A nanobody and its variants against a Pseudomonas DUF6911 protein

The starting design was a nanobody that sat with all three CDR loops against a DUF6911 family protein from Pseudomonas, CDR3 lying across the target's strands while CDR1 and CDR2 met the adjoining edges and loops. The structures and binding effects described here, however plausible, were computed and not measured.

Target sequence: MTVRVCQKILLGAWRKICQGEKVMLIGGFILDPEQGRLQIPIVKSPTEEDVENTIRRYACYDGIIALSIVPEPDCGPRELKVHMDSQIFFLMLSHNLECGDIDVKTISNKCAGAEMVDILGDRYPARSMTKDLNFICSCFKEFLRDGNVSESSLIIS

Starting nanobody: AVQLQASGGGFVQPGGSLRLSCAASGFTVSTAFMNWFRQAPGKEREFVSEIRAKYGNTYYADSVKGRFTISRDNSKNTVYLQMNSLRAEDTATYYCAKLSFFFSVFWFYYYWGQGTQVTVSS

A model of the two together, with the target as the first chain:
């Protein structure tokens, strides 16, 4: 599934991270019933172990985990993000296009029906969802290793 | 398309009450993260209240706690802001907003409605 989004360049704090060569960051937030949005500690240049530990520690909460390339590339894959809601996972792979648009790829779960599911206040096709945390970890480790996730890796049969 | 229409503003005396409504289309309020913001002339737009509909949580700015209540009617796809014990400093344009986590940059984005004017004056 592909979704296009027009995005403006943001200024400020991310420039300090971008003074060196491109790196990856893993971070995100969880939703706490009492305290609102609580930030997951950011890990710069994470290892596979850092990625695995972050996902497994926080996936039981509702929220978002993202692995992002910084600075944002002019074109190509930029971020792998998982939305977590009641242990249902919605994975988004974002690509910057040459025209300035953003292209989004999601899971293709061939076993799921055509219904819509609410994840963190937005509606998405059930075919874009999984409950398989090991699958999510595998996709994040592929993104960490390759800077991308192949389309075949996003298919669940 | 996401569309939000706020209404119910008006003139009210200090100590009075007013209820704002925000009719939504293009999404379901029952599971959405809905917000009220306000903006007085010459000031930045400020947070007033949030309801996380799916989770049942509500949040309020300190300046309005105990006086304002956010709620919704899922059958009308509408969010409300009940404003009691109004003060002159509550005078502002009030905006309804939908929070979305779709964007990757800073991981959230607001869709804004048109504002409705609230004026508290004796």
């Amino acid at each position: 599934m592909t979704v296009r989004v027009c995005q403006k360049i943001l200024l400020g704090a991310w420039r300090k991270i971008c003074q060196g060569e491109k790196v990856m960051l893993i971070g995100g937030f969880i939703l706490d019933p009492e305290q609102g949005r609580l930030q997951i500690p950011i890990v710069k240049s994470p290892t596979e172990e850092d990625v695995e530990n972050t996902i497994r520690r926080y996936a039981c909460y509702d929220g978002i985990i993202a692995l992002s390339i910084v600075p944002e590339p002019d074109c190509g894959p930029r971020e792998l993000k998982v939305h977590m809601d009641s242990q249902i996972f919605f994975l988004m792979l974002s690509h910057n296009l040459e025209c300035g648009d953003i292209d989004v790829k999601t899971i293709s779960n061939k076993c799921a029906g055509a219904e819509m599911v609410d994840i963190l206040g937005d509606r998405y096709p059930a075919r874009s969802m999984t409950k398989d945390l090991n699958f999510i970890c595998s996709c994040f480790k592929e993104f960490l290793r390759d800077g991308n996730v192949s389309e075949s890796s996003l298919i669940i049969s | 398309a996401v569309q939000l229409q706020a209404s119910g503003g008006g003139f009210v005396q200090p100590g009075g009450s007013l209820r704002l409504s925000c009719a939504a289309s293009g999404f379901t309020v029952s599971t959405a993260f809905m917000n009220w913001f306000r903006q007085a002339p010459g000031k930045e737009r400020e947070f007033v209240s949030e309801i996380r509909a799916k989770y049942g949580n509500t949040y309020y700015a300190d300046s309005v706690k105990g006086r304002f209540t956010i709620s919704r009617d899922n059958s009308k796809n509408t969010v409300y802001l009940q404003m009691n014990s109004l003060r002159a400093e509550d005078t502002a344009t009030y905006y309804c907003a939908k929070l979305s986590f779709f964007f990757s940059v800073f991981w959230f984005y607001y869709y804004w409605g048109q504002g409705t004017q609230v004026t508290v004056s004796s």

Numbering is sequential along each chain and follows no antibody scheme. In CDR3, the backbone from Phe101 to Phe103 hydrogen-bonded to target Lys81, the rings of Phe101 and Trp107 rested on a patch around target Phe29, and Lys98 and Ser100 engaged target Asp122. Phe33 in CDR1 met target Leu31 and Leu120, while Lys54 in CDR2 paired with target Asp85 and Asp118. All changes were made in the binder.

1. T28Q+V105Q+W107N replaced Thr28, which had no lasting contact, Val105, which grazed target Arg78, and Trp107, which covered target Gly27, Gly28, Phe29 and Ala66. The variant did essentially nothing to predicted binding, and the starting design stayed. In a shifted pose, Gln28 and Asn107 were free, but Gln105 took over much of the vacated patch and hydrogen-bonded to the backbone of target Gly28, perhaps compensating for the lost ring.

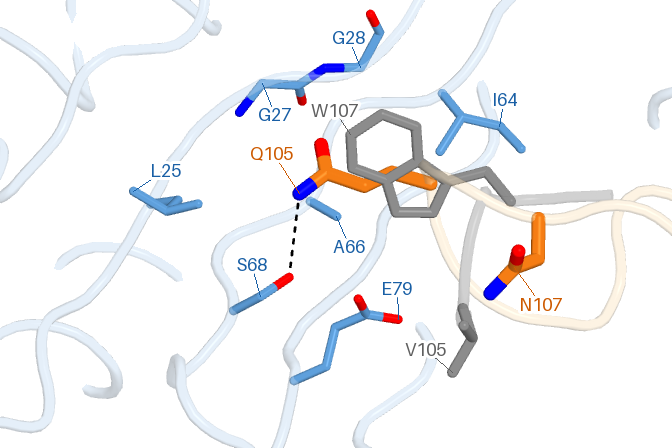
W107N and V105Q near target Gly27, Gly28 and Ala66, with old side chains gray, new ones orange and target residues blue. Throughout, dashed lines are the polar contacts of just the one model drawn; the text counts only contacts that most of the models share.

2. A32S+F108D changed Ala32, lightly touching target Gly121, and Phe108, brushing target Arg37. Set against the starting design, its predicted binding was superior, and both changes were carried forward. Ser32 remained marginal, whereas Asp108 formed a salt bridge with Arg37. That charge pairing is a plausible reason, though it was not isolated, and the pose also shifted, bringing binder Val105 onto target Ile64 and Ala66.

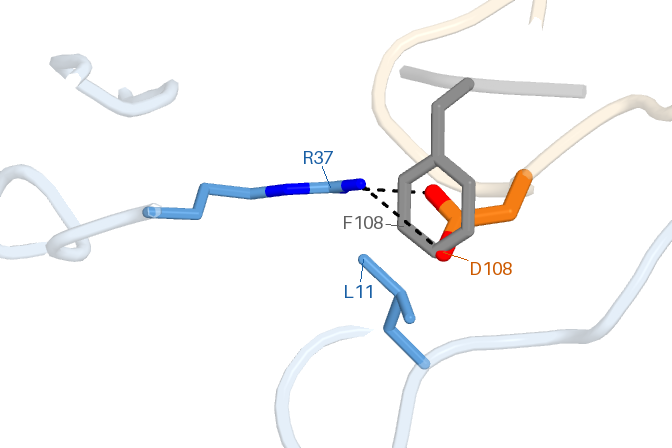
F108D beside target Leu11 and Arg37.

3. S100R+F101Y altered Ser100, hydrogen-bonded to target Asp122, and Phe101, nestled against target Phe29, Arg37 and Ile64. The pair greatly weakened predicted binding and was dropped. No reliable pose emerged, so crowding by the long arginine or the added hydroxyl is only a guess.

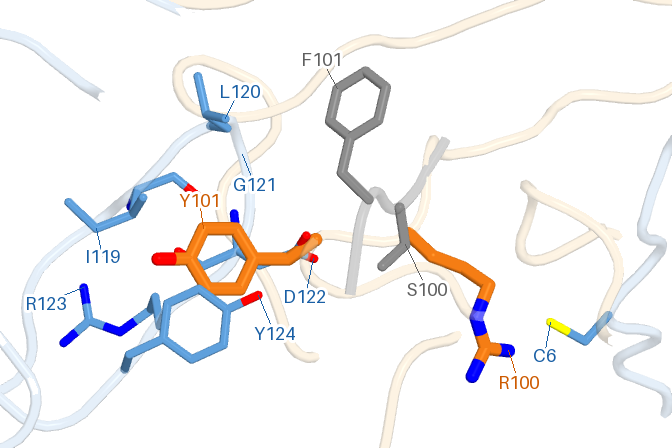
F101Y and S100R laid onto the earlier pose, near target Leu120, Asp122 and Tyr124.

4. F33Y added a hydroxyl to the ring lying against target Leu31 and Leu120. Modelled binding deteriorated, so Phe33 stayed. Tyr33 still met both leucines and also reached target Gly121, so the contacts do not explain the loss. A polar group may simply be costly in such greasy surroundings.

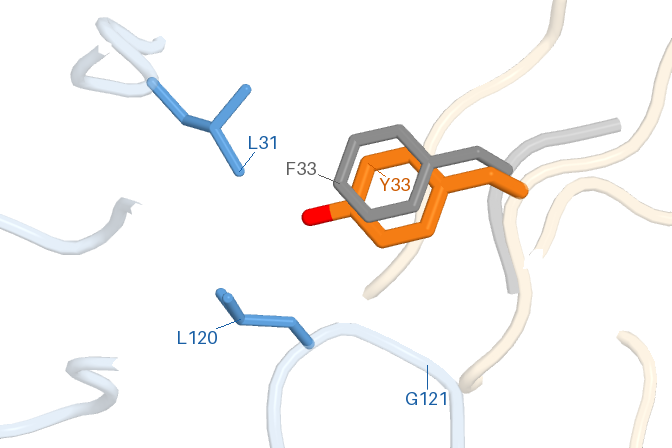
F33Y with target Leu31, Leu120 and Gly121.

5. F102W+Y110L enlarged Phe102, which rested on target Met92 and Tyr124, and replaced Tyr110, which skimmed target Cys6. Predicted affinity was much lower than for the best design so far, and neither change was kept. The binder could not be placed reliably. The indole may have been too large for the site, although the second change cannot be excluded.

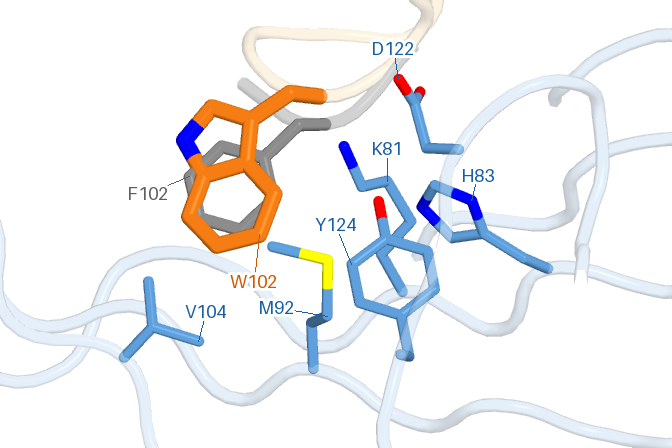
F102W among target Lys81, Met92, Val104 and Tyr124.

6. K98Y+S100G+F106W changed Lys98 and Ser100, both partners of target Asp122, along with Phe106, which leaned on target Trp14 and Ser68. Together they made the modelled binder far less sticky and were discarded. There was no trustworthy pose, but removing both a salt bridge and a hydrogen bond to one carboxylate seems a likely cost.

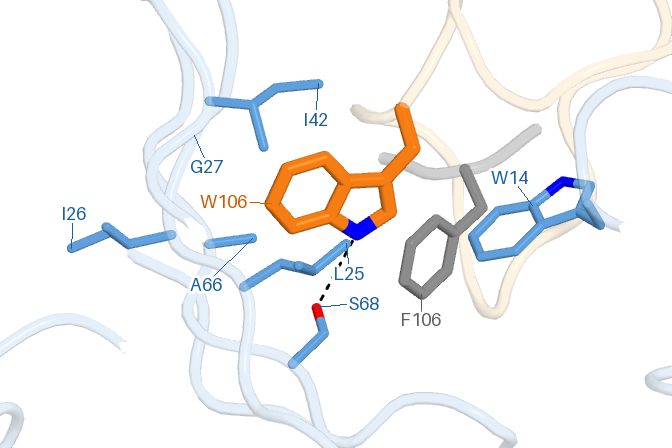
F106W near target Trp14, Gly27 and Ser68.

7. L99N+F101E+D108N involved three neighbours of target Arg37: Leu99 grazed it, Phe101 lay against it and the nearby hydrophobic patch, and Asp108 paired with its charge. The effect on predicted binding was a large reduction, and the variant was rejected. With no dependable pose, I can only suspect the combination of a lost salt bridge and a carboxylate in a largely nonpolar site.

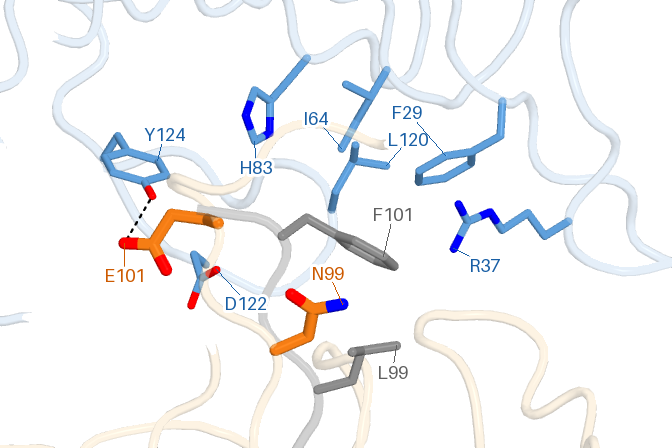
F101E and L99N near target Phe29, Arg37 and Ile64.

8. K54R+Y59Q+F102L replaced Lys54, bonded to target Asp85 and Ser86, Tyr59, which held target Pro33 and Gly36, and Phe102, on target Met92 and Tyr124. Against the best design so far, computed binding was far inferior, and nothing was retained. The pose was uncertain. Losing two aromatic contacts could account for the result, but no single change can be blamed.

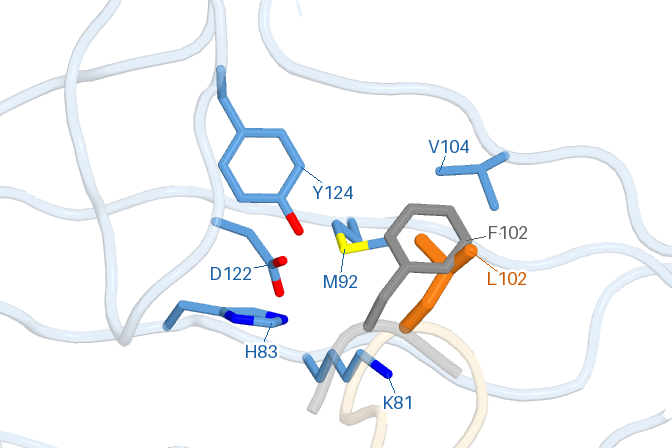
F102L among target Met92, Val104 and Tyr124.

9. F101P changed only Phe101, whose ring met target Phe29, Arg37 and Ile64 and whose backbone bonded to target Lys81 and Asp122. It weakened predicted binding and was not kept. No convincing pose was obtained. Proline lacks both the aromatic ring and the amide hydrogen, and it constrains the loop, any of which might matter here.

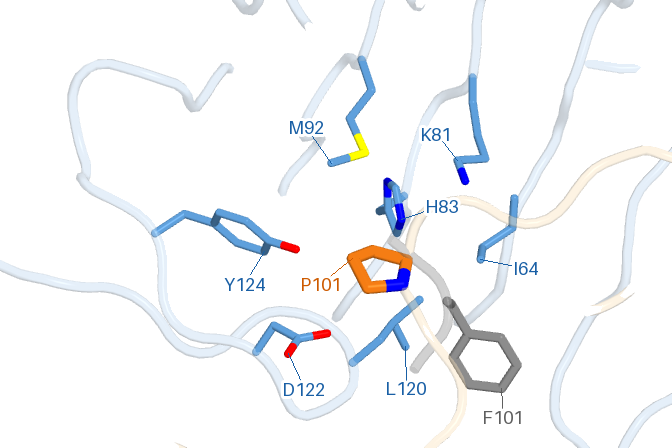
F101P near target Ile64, Lys81 and Asp122.

10. N57Y replaced an asparagine that hydrogen-bonded to the backbone of target Pro33. Predicted binding improved, making this the best design so far. Tyr57 lay against Pro33, and binder Phe102 gained contact with target Val104. Aromatic rings associate well with proline, which probably outweighed a hydrogen bond that water could also supply.

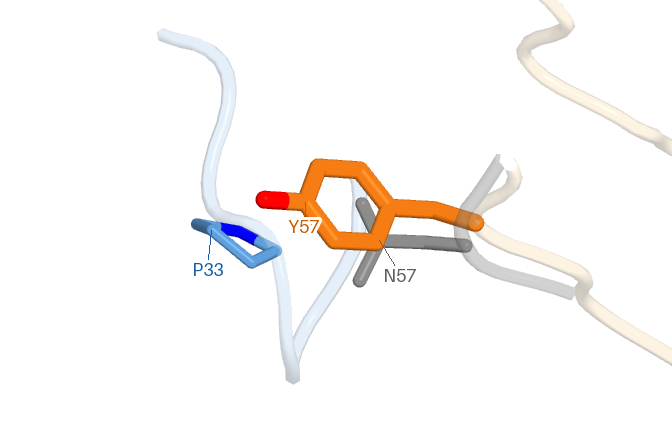
N57Y beside target Pro33.

11. S32D+S104A changed two lightly engaged serines, Ser32 near target Gly121 and Ser104 near target Arg78, Glu79 and Lys81. Expected affinity was much lower, and both serines stayed. No reliable pose resulted, and such faint contacts hardly explain the drop. Asp32 may have been repelled by target Asp118 and Asp122.

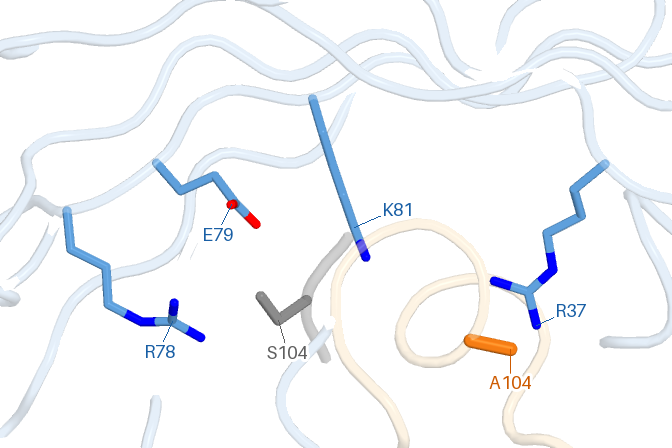
S104A laid onto the earlier pose, near target Arg78, Glu79 and Lys81.

12. F101M+Y110P replaced Phe101, on target Phe29, Arg37 and Ile64, and Tyr110, now just reaching target Val5 and Gln7. This left the binder predicted to hold far less tightly, and it was set aside. Its placement was unresolved. Methionine may substitute poorly for a flat ring, or proline may have distorted the base of CDR3.

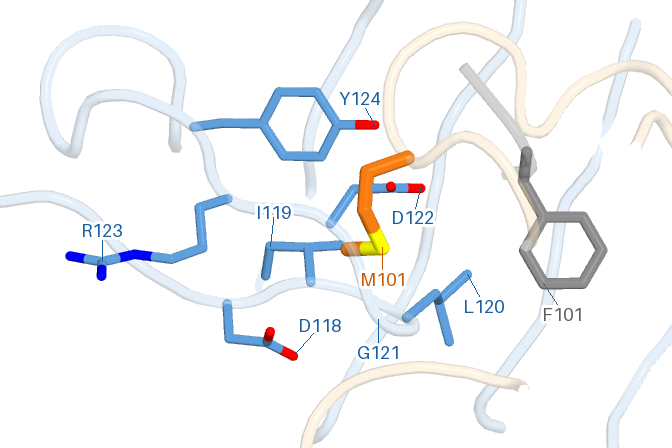
F101M laid onto the earlier pose, near target Leu120, Asp122 and Tyr124.

13. R52T+Y59G shortened Arg52, which contacted target Gly36 close to the like charge of target Arg37, and Tyr59, hydrogen-bonded to the backbone of target Asp32 and Pro33. The variant reduced predicted binding and was dropped. Thr52 scarcely reached Gly36, Gly59 held nothing, and binder Tyr57 left Pro33. The looser grip on this loop apparently outweighed both the relief of repulsion and a new salt bridge from binder Lys54 to target Asp62.

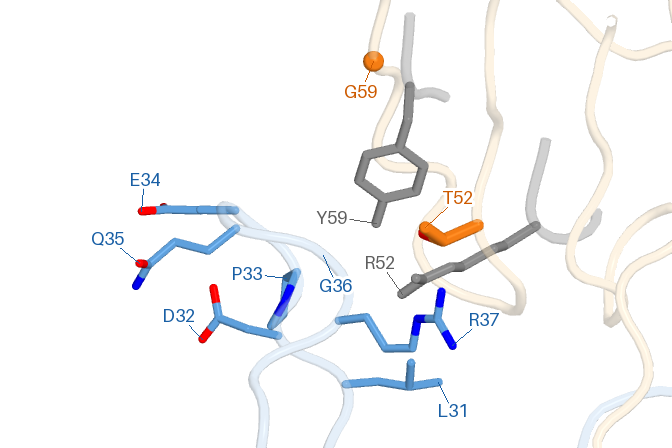
R52T and Y59G along target residues Leu31 to Arg37.

14. Y57W+W107F exchanged Tyr57, on target Pro33, and Trp107, which by now lay against target Lys8 and Ile9. Compared with the best design so far, modelled binding was superior, and both changes were adopted. Trp57 spread across target Leu31, Asp32 and Pro33, Phe107 met target Gln7, and binder Tyr55 gained contacts with target Leu31 and Asp62. Broader coverage by CDR2 probably helped, though the two changes were not separated.

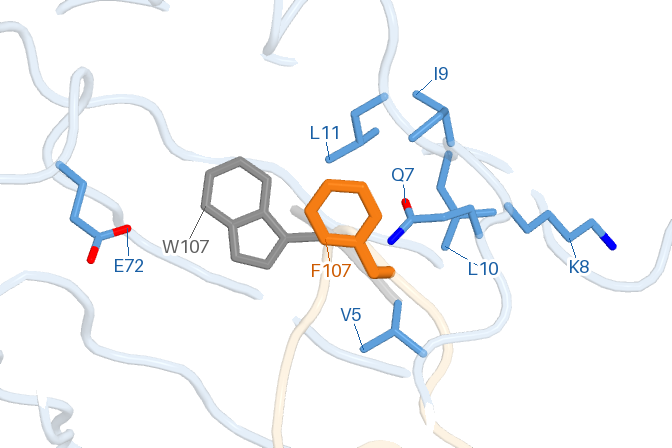
W107F near target Gln7, Lys8 and Ile9.

15. T31N+F106W+F107R changed Thr31, bonded to target Asp118, Phe106, on target Trp14, and Phe107, on target Gln7. The combination strengthened predicted binding and was carried forward. Asn31 kept Asp118 and added a backbone hydrogen bond to target Gly121. Trp106 covered target Gly27 and hydrogen-bonded to target Ser68 and Glu79, while Arg107 had no stable partner. As the pose shifted, binder Arg52 left target Arg37 for salt bridges with target Asp62 and Asp85. Both the indole's hydrogen bonding and the better charge pairing may have contributed.

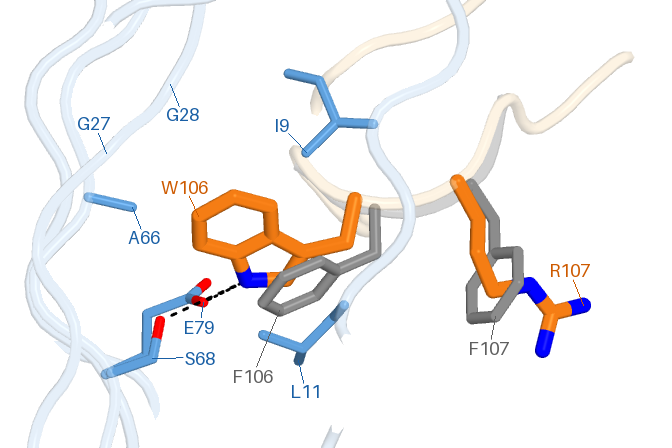
F106W and F107R with target Gly27, Ser68 and Glu79.

16. Y55G+W57R replaced Tyr55, hydrogen-bonded to target Ser86, and Trp57, spanning target Leu31 to Pro33. Computed binding deteriorated sharply, and both rings were retained. Gly55 made no lasting contact, while Arg57 bonded to the backbone of target Pro33 and lay against target Glu34. The pose moved and binder Arg52 lost both salt bridges, suggesting that one or both rings had helped position CDR2.

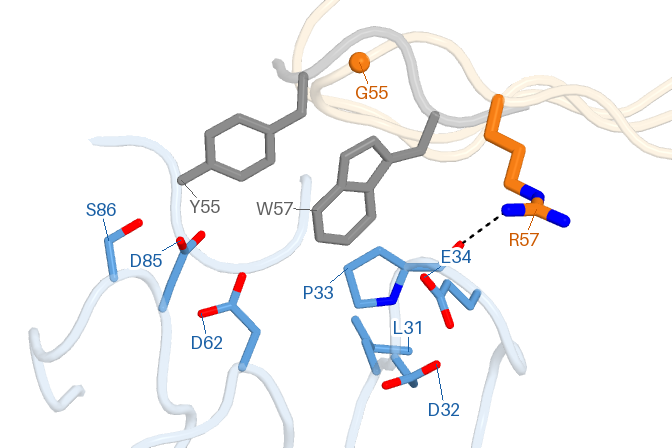
W57R and Y55G near target Pro33, Glu34, Asp62 and Ser86.

17. V105M+D108W enlarged Val105, on target Phe29 and Ile64, and Asp108, paired with target Arg37. Predicted affinity was similar, so the best design so far stood. Met105 moved over target Gly27, Gly28 and Ala66, and Trp108 rested on Phe29 and Arg37. Binder Glu50 picked up a salt bridge to Arg37, which together with the new packing may have offset the one removed.

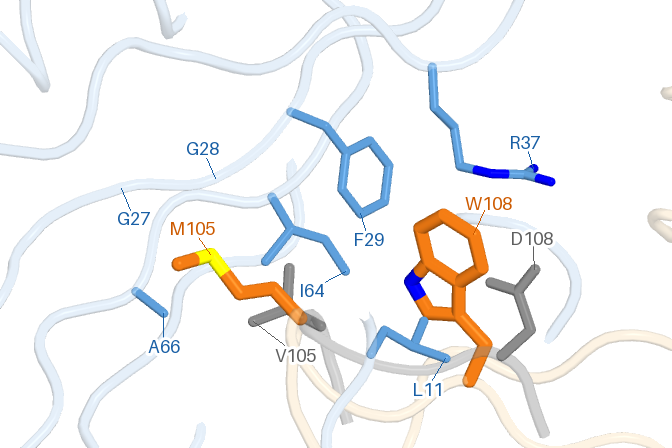
V105M and D108W with target Gly27, Phe29, Arg37 and Ala66.

18. F33M+Y59F changed Phe33, against target Leu31, Leu120 and Gly121, and Tyr59, bonded to the backbone of target Asp32 and Pro33. The modelled binder became less sticky, and the variant was not kept. Met33 retained only the leucines, and Phe59 stayed on target Pro33 and Gly36 without the hydrogen bonds. In the shifted pose, binder Arg52 gave up its salt bridges and returned beside target Arg37. Any of these losses could have contributed.

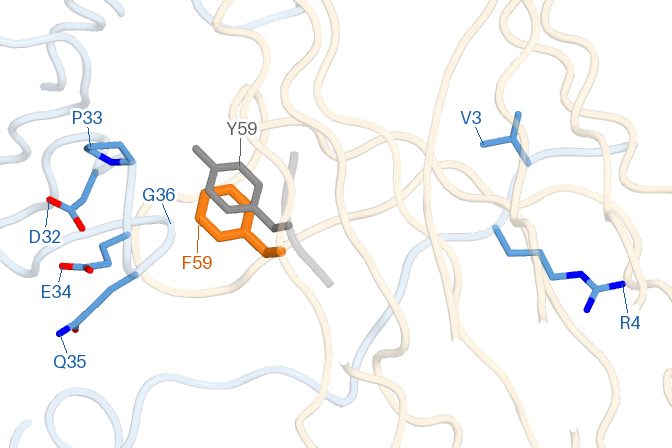
Y59F beside target Asp32, Pro33 and Gly36.

The best design overall was variant 15, predicted to bind far better than the start, with a confidently modelled interface. It differed from the start by T31N+A32S+N57W+F106W+W107R+F108D.

Final nanobody: AVQLQASGGGFVQPGGSLRLSCAASGFTVSNSFMNWFRQAPGKEREFVSEIRAKYGWTYYADSVKGRFTISRDNSKNTVYLQMNSLRAEDTATYYCAKLSFFFSVWRDYYYWGQGTQVTVSS

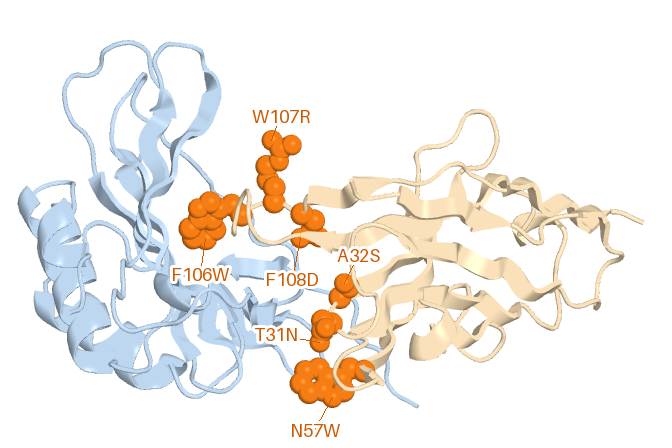
The final complex, with the target pale blue, the binder pale orange and side chains that differ from the start as orange spheres.

Across the target's strands, the predictions favor an aromatic CDR3, with Phe101 on target Phe29 and Ile64, Phe102 on target Met92, Val104 and Tyr124, and both backbones bonded to target Lys81. Binder Trp106 appears to suit the surface at target Gly27, Ser68 and Glu79. Around the target's Pro33 loop they favor a large aromatic at binder position 57 and a hydrogen-bonding tyrosine at 59, with plain phenylalanine at 33 against the target's leucines.

They also favor matched polar partners: binder Arg52 and Lys54 at target Asp62 and Asp85, binder Lys98 and Ser100 at target Asp122, a hydrogen bond from binder position 31 to target Asp118, and an acid such as Asp108 within reach of target Arg37. Binder positions 105 and 107 accepted varied side chains. The clearest changes to avoid are tyrosine at 33 and proline at 101, each tested alone. Less certainly, since these came in combinations, the predictions disfavor other replacements at 101 or 102, an acid at 32, removing the partners of target Asp122, and stripping the rings from CDR2.